User: How does a nanobody grip a site where three arginines and a lysine lie beside an aspartate, a leucine and two prolines? It has to accommodate both signs of charge and some nonpolar surface. The target is a PTS EIIA type-2 domain-containing protein from Spirochaetia.

Target sequence: MFVYSIVVDIRNDCRSVICQLQATEKTQAILEVIDSCNIFSSLPDIERFKRGVLRRERAQTTGIGHGVAIAHGKILGLNEVHIALGISRDGLEYGSADGMPVHLLFVIASSPSIQMEYLGALSSILRSVRTEEMRSHLLDIHQSKSDEACQRFFSMMADQRFVWFCKDNQ

Starting nanobody: EVQLVESGGGLVQPGGSLTLSCAASGFLDDDAVLAWYRQAPGKKRELVAFIRVSGYTHYMDSVKGRFTISRDNAKNSVYLQMNSLRAEDTAVYYCAADSFDSPGLSWGQGTLVTVSS

Backbone model:
Amino acid sequence: MFVYSIVVDIRNDCRSVICQLQATEKTQAILEVIDSCNIFSSLPDIERFKRGVLRRERAQTTGIGHGVAIAHGKILGLNEVHIALGISRDGLEYGSADGMPVHLLFVIASSPSIQMEYLGALSSILRSVRTEEMRSHLLDIHQSKSDEACQRFFSMMADQRFVWFCKDNQ
Amino acid sequence: EVQLVESGGGLVQPGGSLTLSCAASGFLDDDAVLAWYRQAPGKKRELVAFIRVSGYTHYMDSVKGRFTISRDNAKNSVYLQMNSLRAEDTAVYYCAADSFDSPGLSWGQGTLVTVSS
């Protein structure tokens, strides 16, 4: 049986979703998600993670089409996959496979020692954005306050047989 | 590709000290990370510590203050100084290299550390 855990920090200020990215292009958007979402703030060697994500992005776009991108990188010492979502209503200049702007930017931190968990998380994200209805539902989060955005994000992801392992705040 | 050869394992009493060495050969880029992992019988392999070429280090909580990772860039070697050893530190210790471009780690063959009276 394949089991994995995804660390998402649910606090009063909920920092795993950015309802409206301020950045308008790929690099700035990826960095905004990493710097703004507190699920990344405790990661060891965060600067190497940033460089790795951007280096992988330069090698091949992670914009998979239909307004979705799934940027990712590795970092040592993680026991669980970390996922954040950045939303851009107006769209990001991303260089996606279908040539269209990206509106849903996922950023994943994983570790080489949890490769199976990473693949499971990736599969779950892809299922969560498979249809236009699902993508539109996620986009509606952009209208929410930060706390409400996190609650809506988790509720929507839970329906995908997607295990979100959240710790109580402190 | 990087090849890794560990040495320095052995039997040690609780409270004792031991130094592990790992000679790395082959190419390591400026962003490469060298690490020590360990695997106790019946447990998953776990990260103990890592060090970058720049000297930045990270330790798992249970070894902070007792273990020190260090690196000799000229010899392409990494060391793990283990002090105040406990029975729960008994494991096979593996040297590992995390190349920036690879999804996985390069591993050594491991060296056994036994902490026992």
């Amino acid at each position: 049986m394949f089991v994995y855990s995804i660390v998402v920090d649910i606090r009063n200020d909920c920092r795993s979703v950015i309802c409206q990215l301020q950045a308008t292009e790929k690099t700035q958007a990826i960095l905004e998600v990493i710097d703004s979402c507190n699920i990344f703030s405790s990661l060891p060697d965060i600067e190497r993670f940033k460089r790795g994500v951007l280096r992988r992005e330069r090698a091949q776009t992670t914009g998979i089409g239909h307004g979705v991108a799934i940027a990712h990188g590795k970092i040592l010492g993680l026991n669980e996959v970390h996922i954040a979502l950045g939303i851009s209503r107006d769209g990001l200049e991303y260089g996606s496979a279908d040539g269209m702007p990206v509106h849903l930017l996922f950023v994943i931190a994983s570790s080489p020692s949890i490769q199976m968990e990473y693949l499971g998380a990736l599969s779950s994200i892809l299922r969560s954005v498979r249809t236009e209805e699902m993508r539109s539902h996620l986009l509606d989060i952009h209208q929410s306050k930060s706390d409400e955005a996190c609650q809506r994000f988790f509720s929507m992801m839970a329906d995908q047989r997607f295990v979100w392992f959240c710790k109580d705040n402190q | 590709e990087v090849q890794l050869v560990e040495s320095g394992g052995g039997l040690v009493q609780p409270g004792g000290s031991l130094t592990l060495s790992c000679a790395a050969s082959g190419f390591l880029d400026d962003d490469a990370v060298l690490a020590w992992y360990r695997q106790a019988p019946g447990k998953k392999r776990e990260l103990v510590a890592f060090i970058r070429v720049s000297g930045y280090t990270h330790y798992m909580d249970s070894v902070k203050g007792r273990f020190t990772i260090s690196r000799d860039n000229a010899k392409n070697s990494v060391y793990l100084q283990m002090n105040s050893l406990r029975a729960e530190d008994t494991a096979v210790y593996y040297c590992a290299a995390d190349s920036f471009d690879s999804p996985g780690l390069s591993w050594g063959q491991g060296t056994l550390v036994t902490v026992s009276s």

Advisor: Mutations can probe that, each compared with the template, meaning the best design so far. All structures and binding effects here are computed, and none is measured. Numbering runs sequentially along each chain, with no antibody scheme.

User: The first round is D98W, in CDR3. What does the aspartate do, and how does tryptophan fare?

Advisor: D98 forms salt bridges with target R48 and K74, makes a backbone hydrogen bond to R48, and rests against K74 and L76. The mutation is predicted to be severely damaging. No reliable binding pose emerges, probably because tryptophan removes the charge pairing and adds considerable bulk.

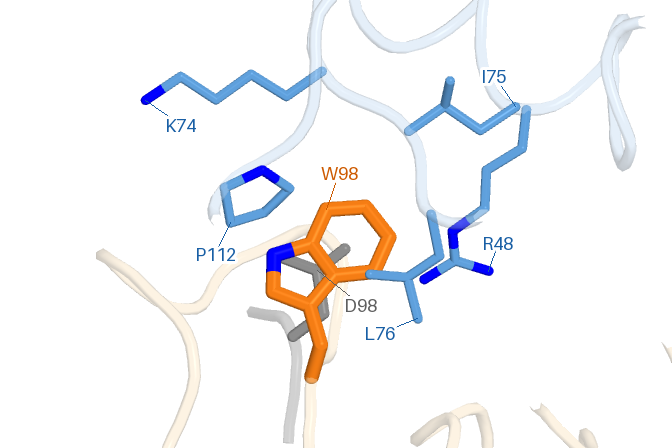
D98W near target R48, K74, I75, L76 and P112, with the old side chain gray, the new one orange and target residues blue. These views use one predicted model apiece and draw its polar contacts as dashes; the text follows the consensus of the predictions, so the two can differ.

User: What about Y56R, in CDR2?

Advisor: Y56 lies against target D45 and hydrogen-bonds to its backbone. Arginine is predicted to be tolerated, with no real change. It finds no lasting partner, and binder F50 also loses touch with D45, so these contacts seem dispensable. The starting design remains the template.

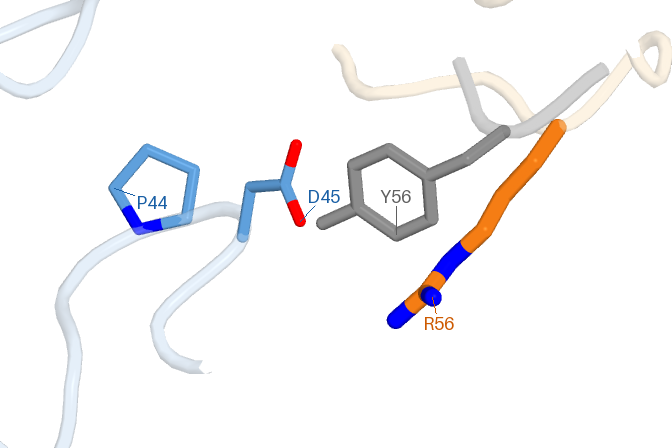
Y56R beside target P44 and D45.

User: And H58V together with S102D?

Advisor: H58, in CDR2, touches target P44, while S102, in CDR3, makes a backbone hydrogen bond to target K74. The pair is predicted to be neutral and is not kept. Both contacts survive, plausibly because valine can also cover a proline and a backbone bond needs no particular side chain. Binder L47 gains contact with target G77, while binder Y56 lets go of target D45.

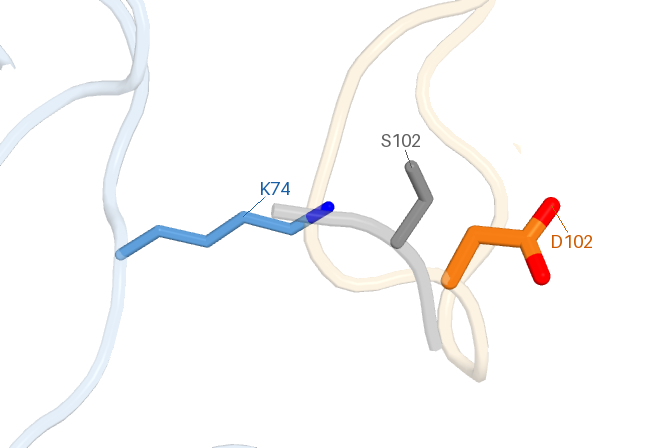
S102D beside target K74.

User: What happens with Y56F?

Advisor: This removes the hydroxyl from the tyrosine that contacts target D45 and bonds to its backbone. The prediction is that it is tolerated, without gain, so the template stands. The ring still meets D45 but the hydrogen bond disappears, again suggesting that this bond contributes little.

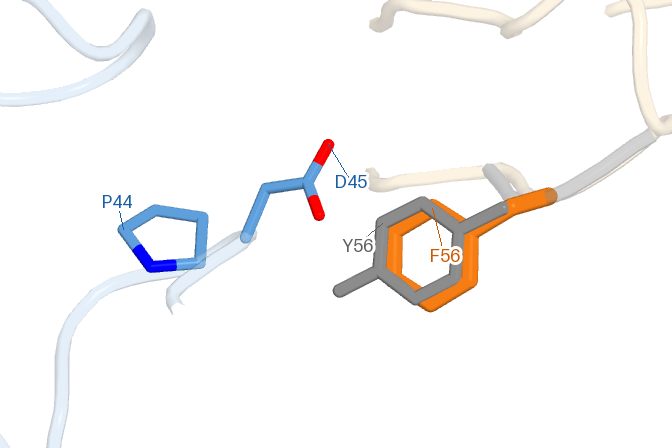
Y56F with target P44 and D45.

User: How does D98K compare?

Advisor: It reverses the charge of the CDR3 residue that bridges target R48 and K74. A heavily damaging effect is predicted, and the nanobody cannot be placed with confidence. Repulsion is a likely contributor, but since uncharged tryptophan also fares badly, the shared cause is probably loss of the small acidic side chain.

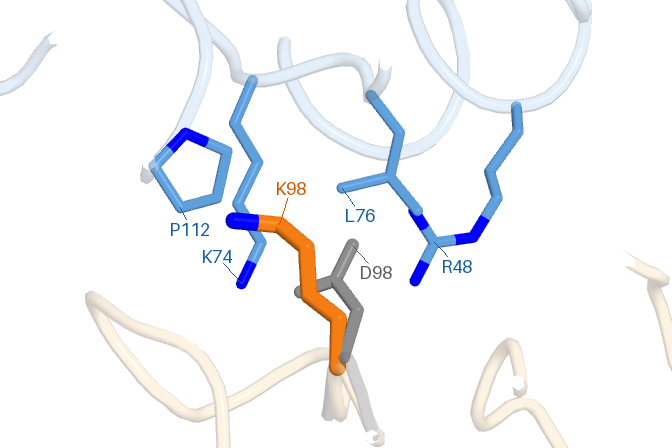
D98K laid onto the earlier design's pose, with target R48, K74, L76 and P112.

User: Next is R52Q with S102E.

Advisor: Binder R52, in CDR2, leans on target D45 and forms a salt bridge with it, but also sits near the positive target R51. Binder S102 has its backbone bond to target K74. Together the mutations are predicted to be tolerated, leaving things about level, and neither is carried forward. Q52 touches and hydrogen-bonds to D45, and E102 keeps the backbone bond. Binder Y56 moves its hydrogen bond to the backbone of target P44. Relief from repulsion may offset the lost salt bridge.

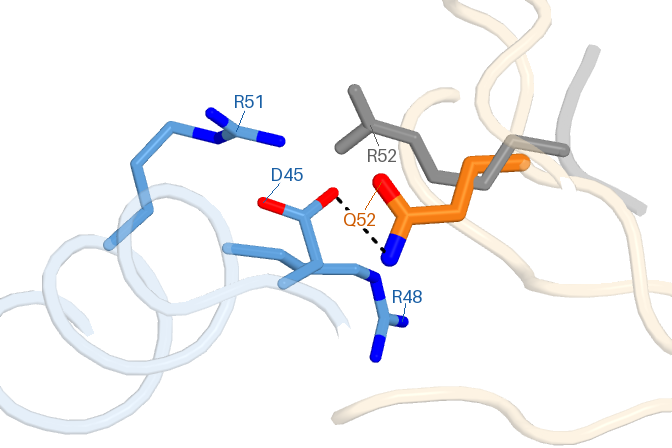
R52Q among target D45, R48 and R51.

User: What does F100L do in CDR3?

Advisor: F100 lies along a target helix, across R48, R51, G52 and R55. Leucine is predicted to be advantageous, and this design becomes the template. It covers the same four residues, while binder D29 gains a salt bridge with target R55, binder D31 settles against target R51, and binder L47 reaches target G77. A smaller, more flexible side chain may let neighbouring loops fit the helix more closely.

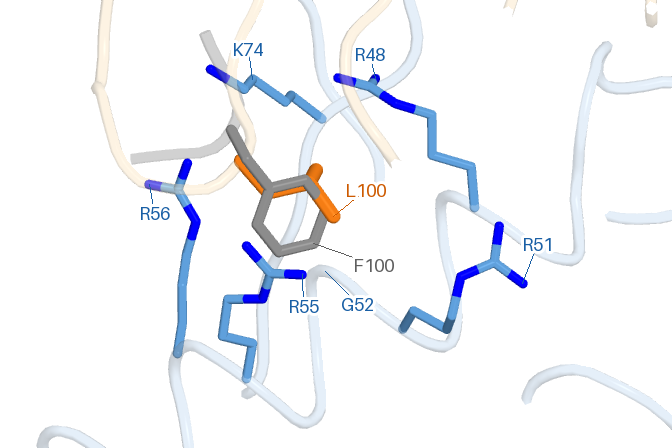
F100L with target R48, R51, G52, R55, R56 and K74.

User: On that template, what about V33T in CDR1?

Advisor: V33 nestles against target R48 and L76. The swap is predicted to be damaging, so valine stays. Threonine only grazes those residues, and salt bridges rearrange: binder D29 and D31 lose target R55, while D31 gains target R48 and binder K44 gains target E117. Since the two side chains are similar in size, the likely problem is a hydroxyl where a methyl group provided nonpolar contact.

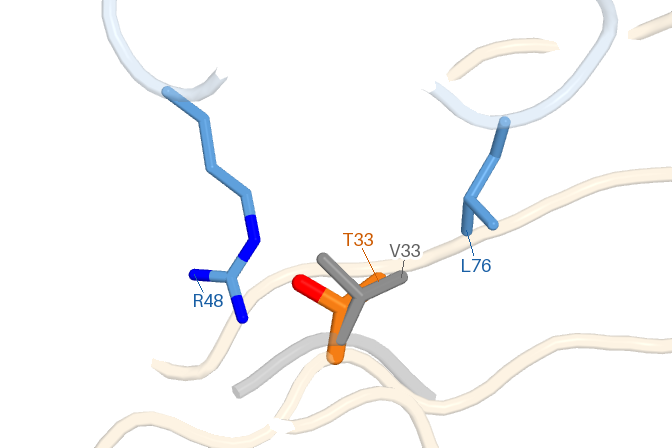
V33T beside target R48 and L76.

User: And D29E combined with P103D?

Advisor: D29, in CDR1, pairs with target R55, and P103, in CDR3, just brushes target K74 and P112. This combination is predicted to be damaging and is dropped. E29 keeps the salt bridge, and D103 only skims target R56, H72 and K74. Binder G104 gains a backbone bond to K74, but binder D31 loses contacts with target R51 and R55. Removing proline may loosen the loop, although neither mutation can be blamed separately.

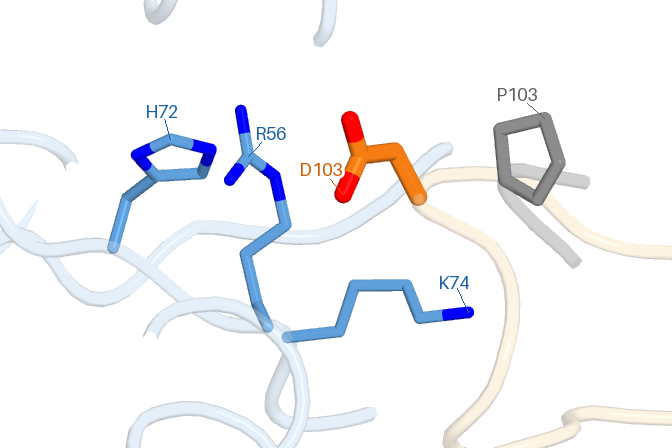
P103D near target R56, H72 and K74.

User: How does R52N turn out?

Advisor: In this template, binder R52 pairs with target D45 while lying close to target R48 and R51. An advantageous effect is predicted, and N52 joins L100 in the template. Asparagine hydrogen-bonds to D45. Binder D31 gains a salt bridge with R48 and binder Y56 reaches target P44, though binder D29 and D31 give up target R55.

Keeping a bond to D45 without crowding positive charges probably helps. Glutamine also offered that and brought no gain, so the shorter length may matter, but that round had a second mutation and a different template.

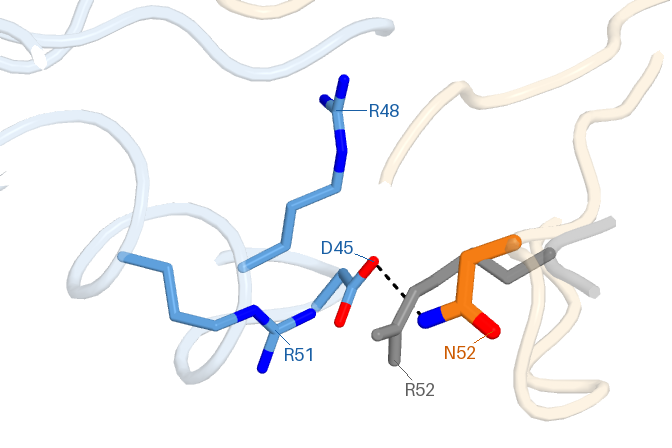
R52N among target D45, R48 and R51.

User: What about L105Y, in CDR3?

Advisor: L105 sits against P112 in a target loop. Tyrosine is predicted to be strongly damaging and is not adopted. It still touches P112 and even adds a hydrogen bond to target S111, while binder D31 and Y56 lose close contact with target R48 and P44, respectively. These small shifts do not explain so large an effect.

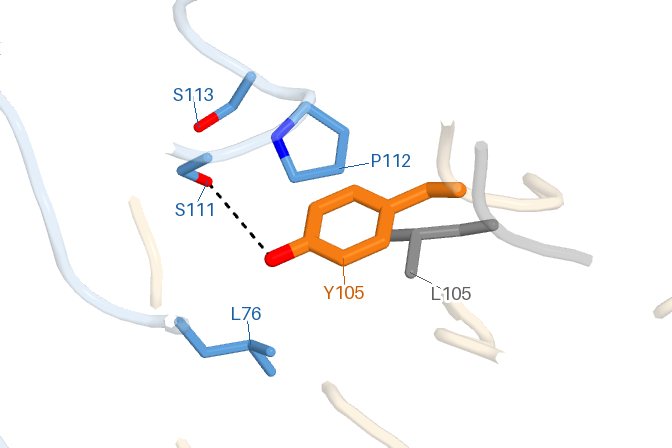
L105Y with target L76, S111, P112 and S113.

User: Suppose D29E comes with N52G.

Advisor: Binder D29 now scarcely reaches target R55, and binder N52 hydrogen-bonds to target D45. The predicted result is damaging, leaving the template as it is. E29 forms a salt bridge with R55, but the glycine has no stable contact, and binder F50 and Y56 each lose an interaction with D45. A looser hold on D45 is a plausible cause. However, D29E appears in two unfavorable pairs and may share responsibility.

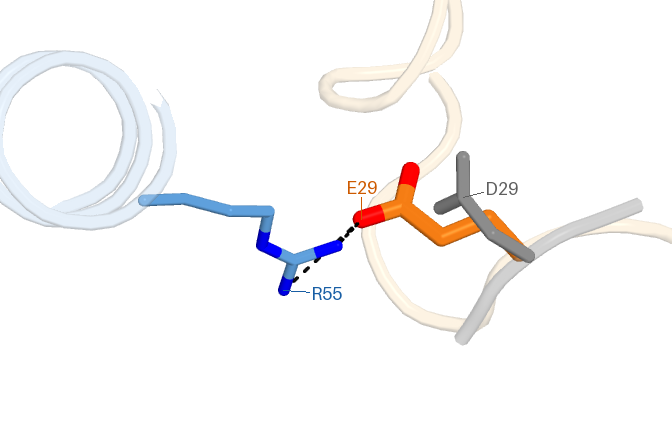
D29E beside target R55.

User: What comes of A32E, in CDR1?

Advisor: A32 makes only glancing contact with target R48. Glutamate is predicted to be tolerated but to make no appreciable difference, so alanine stays. E32 is just as marginal to R48, and the only added contact is between binder L47 and target G77. Merely placing an acid near an arginine seems insufficient.

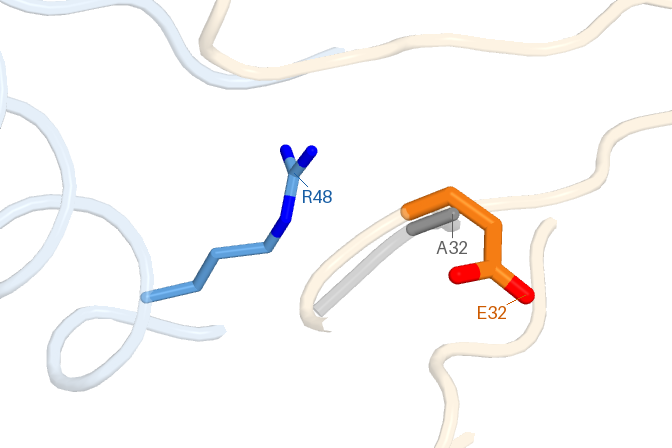
A32E beside target R48.

User: And F50H with L100Q?

Advisor: F50, in CDR2, spans target P44, D45 and L76, while binder L100 now covers target R48, G52 and R55. The two together are predicted to be advantageous, and both enter the template. H50 retains only L76. Q100 lies against R48 and R55 and adds a hydrogen bond to the R48 backbone. Binder D31 loses its salt bridge and packing with R48, and binder D98 its packing with target K74. Glutamine may suit the helix by combining a slender chain with a polar tip, but the gain belongs to the pair.

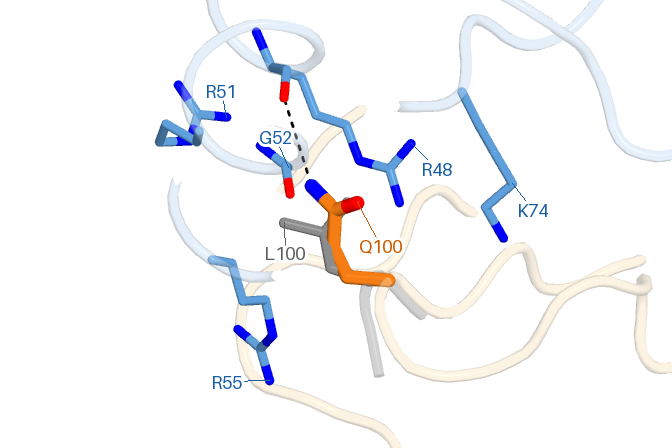
L100Q with target R48, R51, G52, R55 and K74.

User: How does L105Y behave on this template?

Advisor: Binder L105 still rests on target P112. The mutation is again predicted to be very damaging, and leucine is retained. Tyrosine now touches target L76 as well as P112, while the binder's framework residue L47 loses L76 and binder Y56 loses its bond to target D45. Across both rounds, the larger ring may disturb how the rest of the nanobody sits.

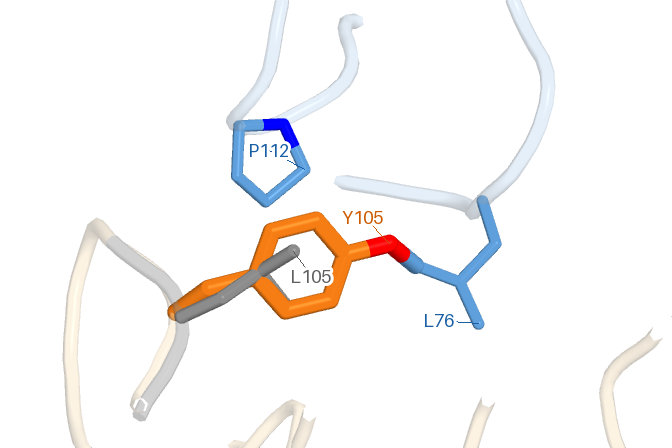
L105Y beside target L76 and P112.

User: Which design is best overall?

Advisor: The one carrying F50H, R52N and F100Q, the last reached by way of leucine. It is predicted to be far better than the start, and its interface is modelled with confidence.

Final nanobody: EVQLVESGGGLVQPGGSLTLSCAASGFLDDDAVLAWYRQAPGKKRELVAHINVSGYTHYMDSVKGRFTISRDNAKNSVYLQMNSLRAEDTAVYYCAADSQDSPGLSWGQGTLVTVSS

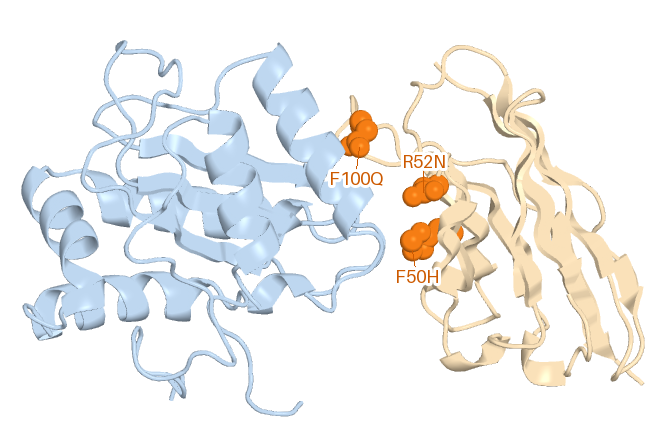
The whole final complex, with the target pale blue, the binder pale orange and side chains that differ from the start as orange spheres.

User: So what does this target want from a binder?

Advisor: The predictions favor aspartate at binder position 98, bridging target R48 and K74, along with modestly sized nonpolar side chains: binder V33 against target R48 and L76, and binder L105 against target P112. In the final model, binder D31 also pairs with target R51, binder D30 and D101 pair with target R55, and binder S99 and S102 make backbone bonds to K74.

At binder position 52 they favor a short, neutral amide that bonds to target D45. At 100 they prefer something slimmer than phenylalanine, with glutamine doing best in company with histidine at 50. Binder positions 32, 56, 58 and 102 accept the substitutions tried without benefit.

They argue against tryptophan or lysine at 98, tyrosine at 105, threonine at 33, and D29E paired with either P103D or N52G. An extra hydrogen bond or salt bridge does not by itself ensure better predicted binding, so judge each alongside the contacts that are lost.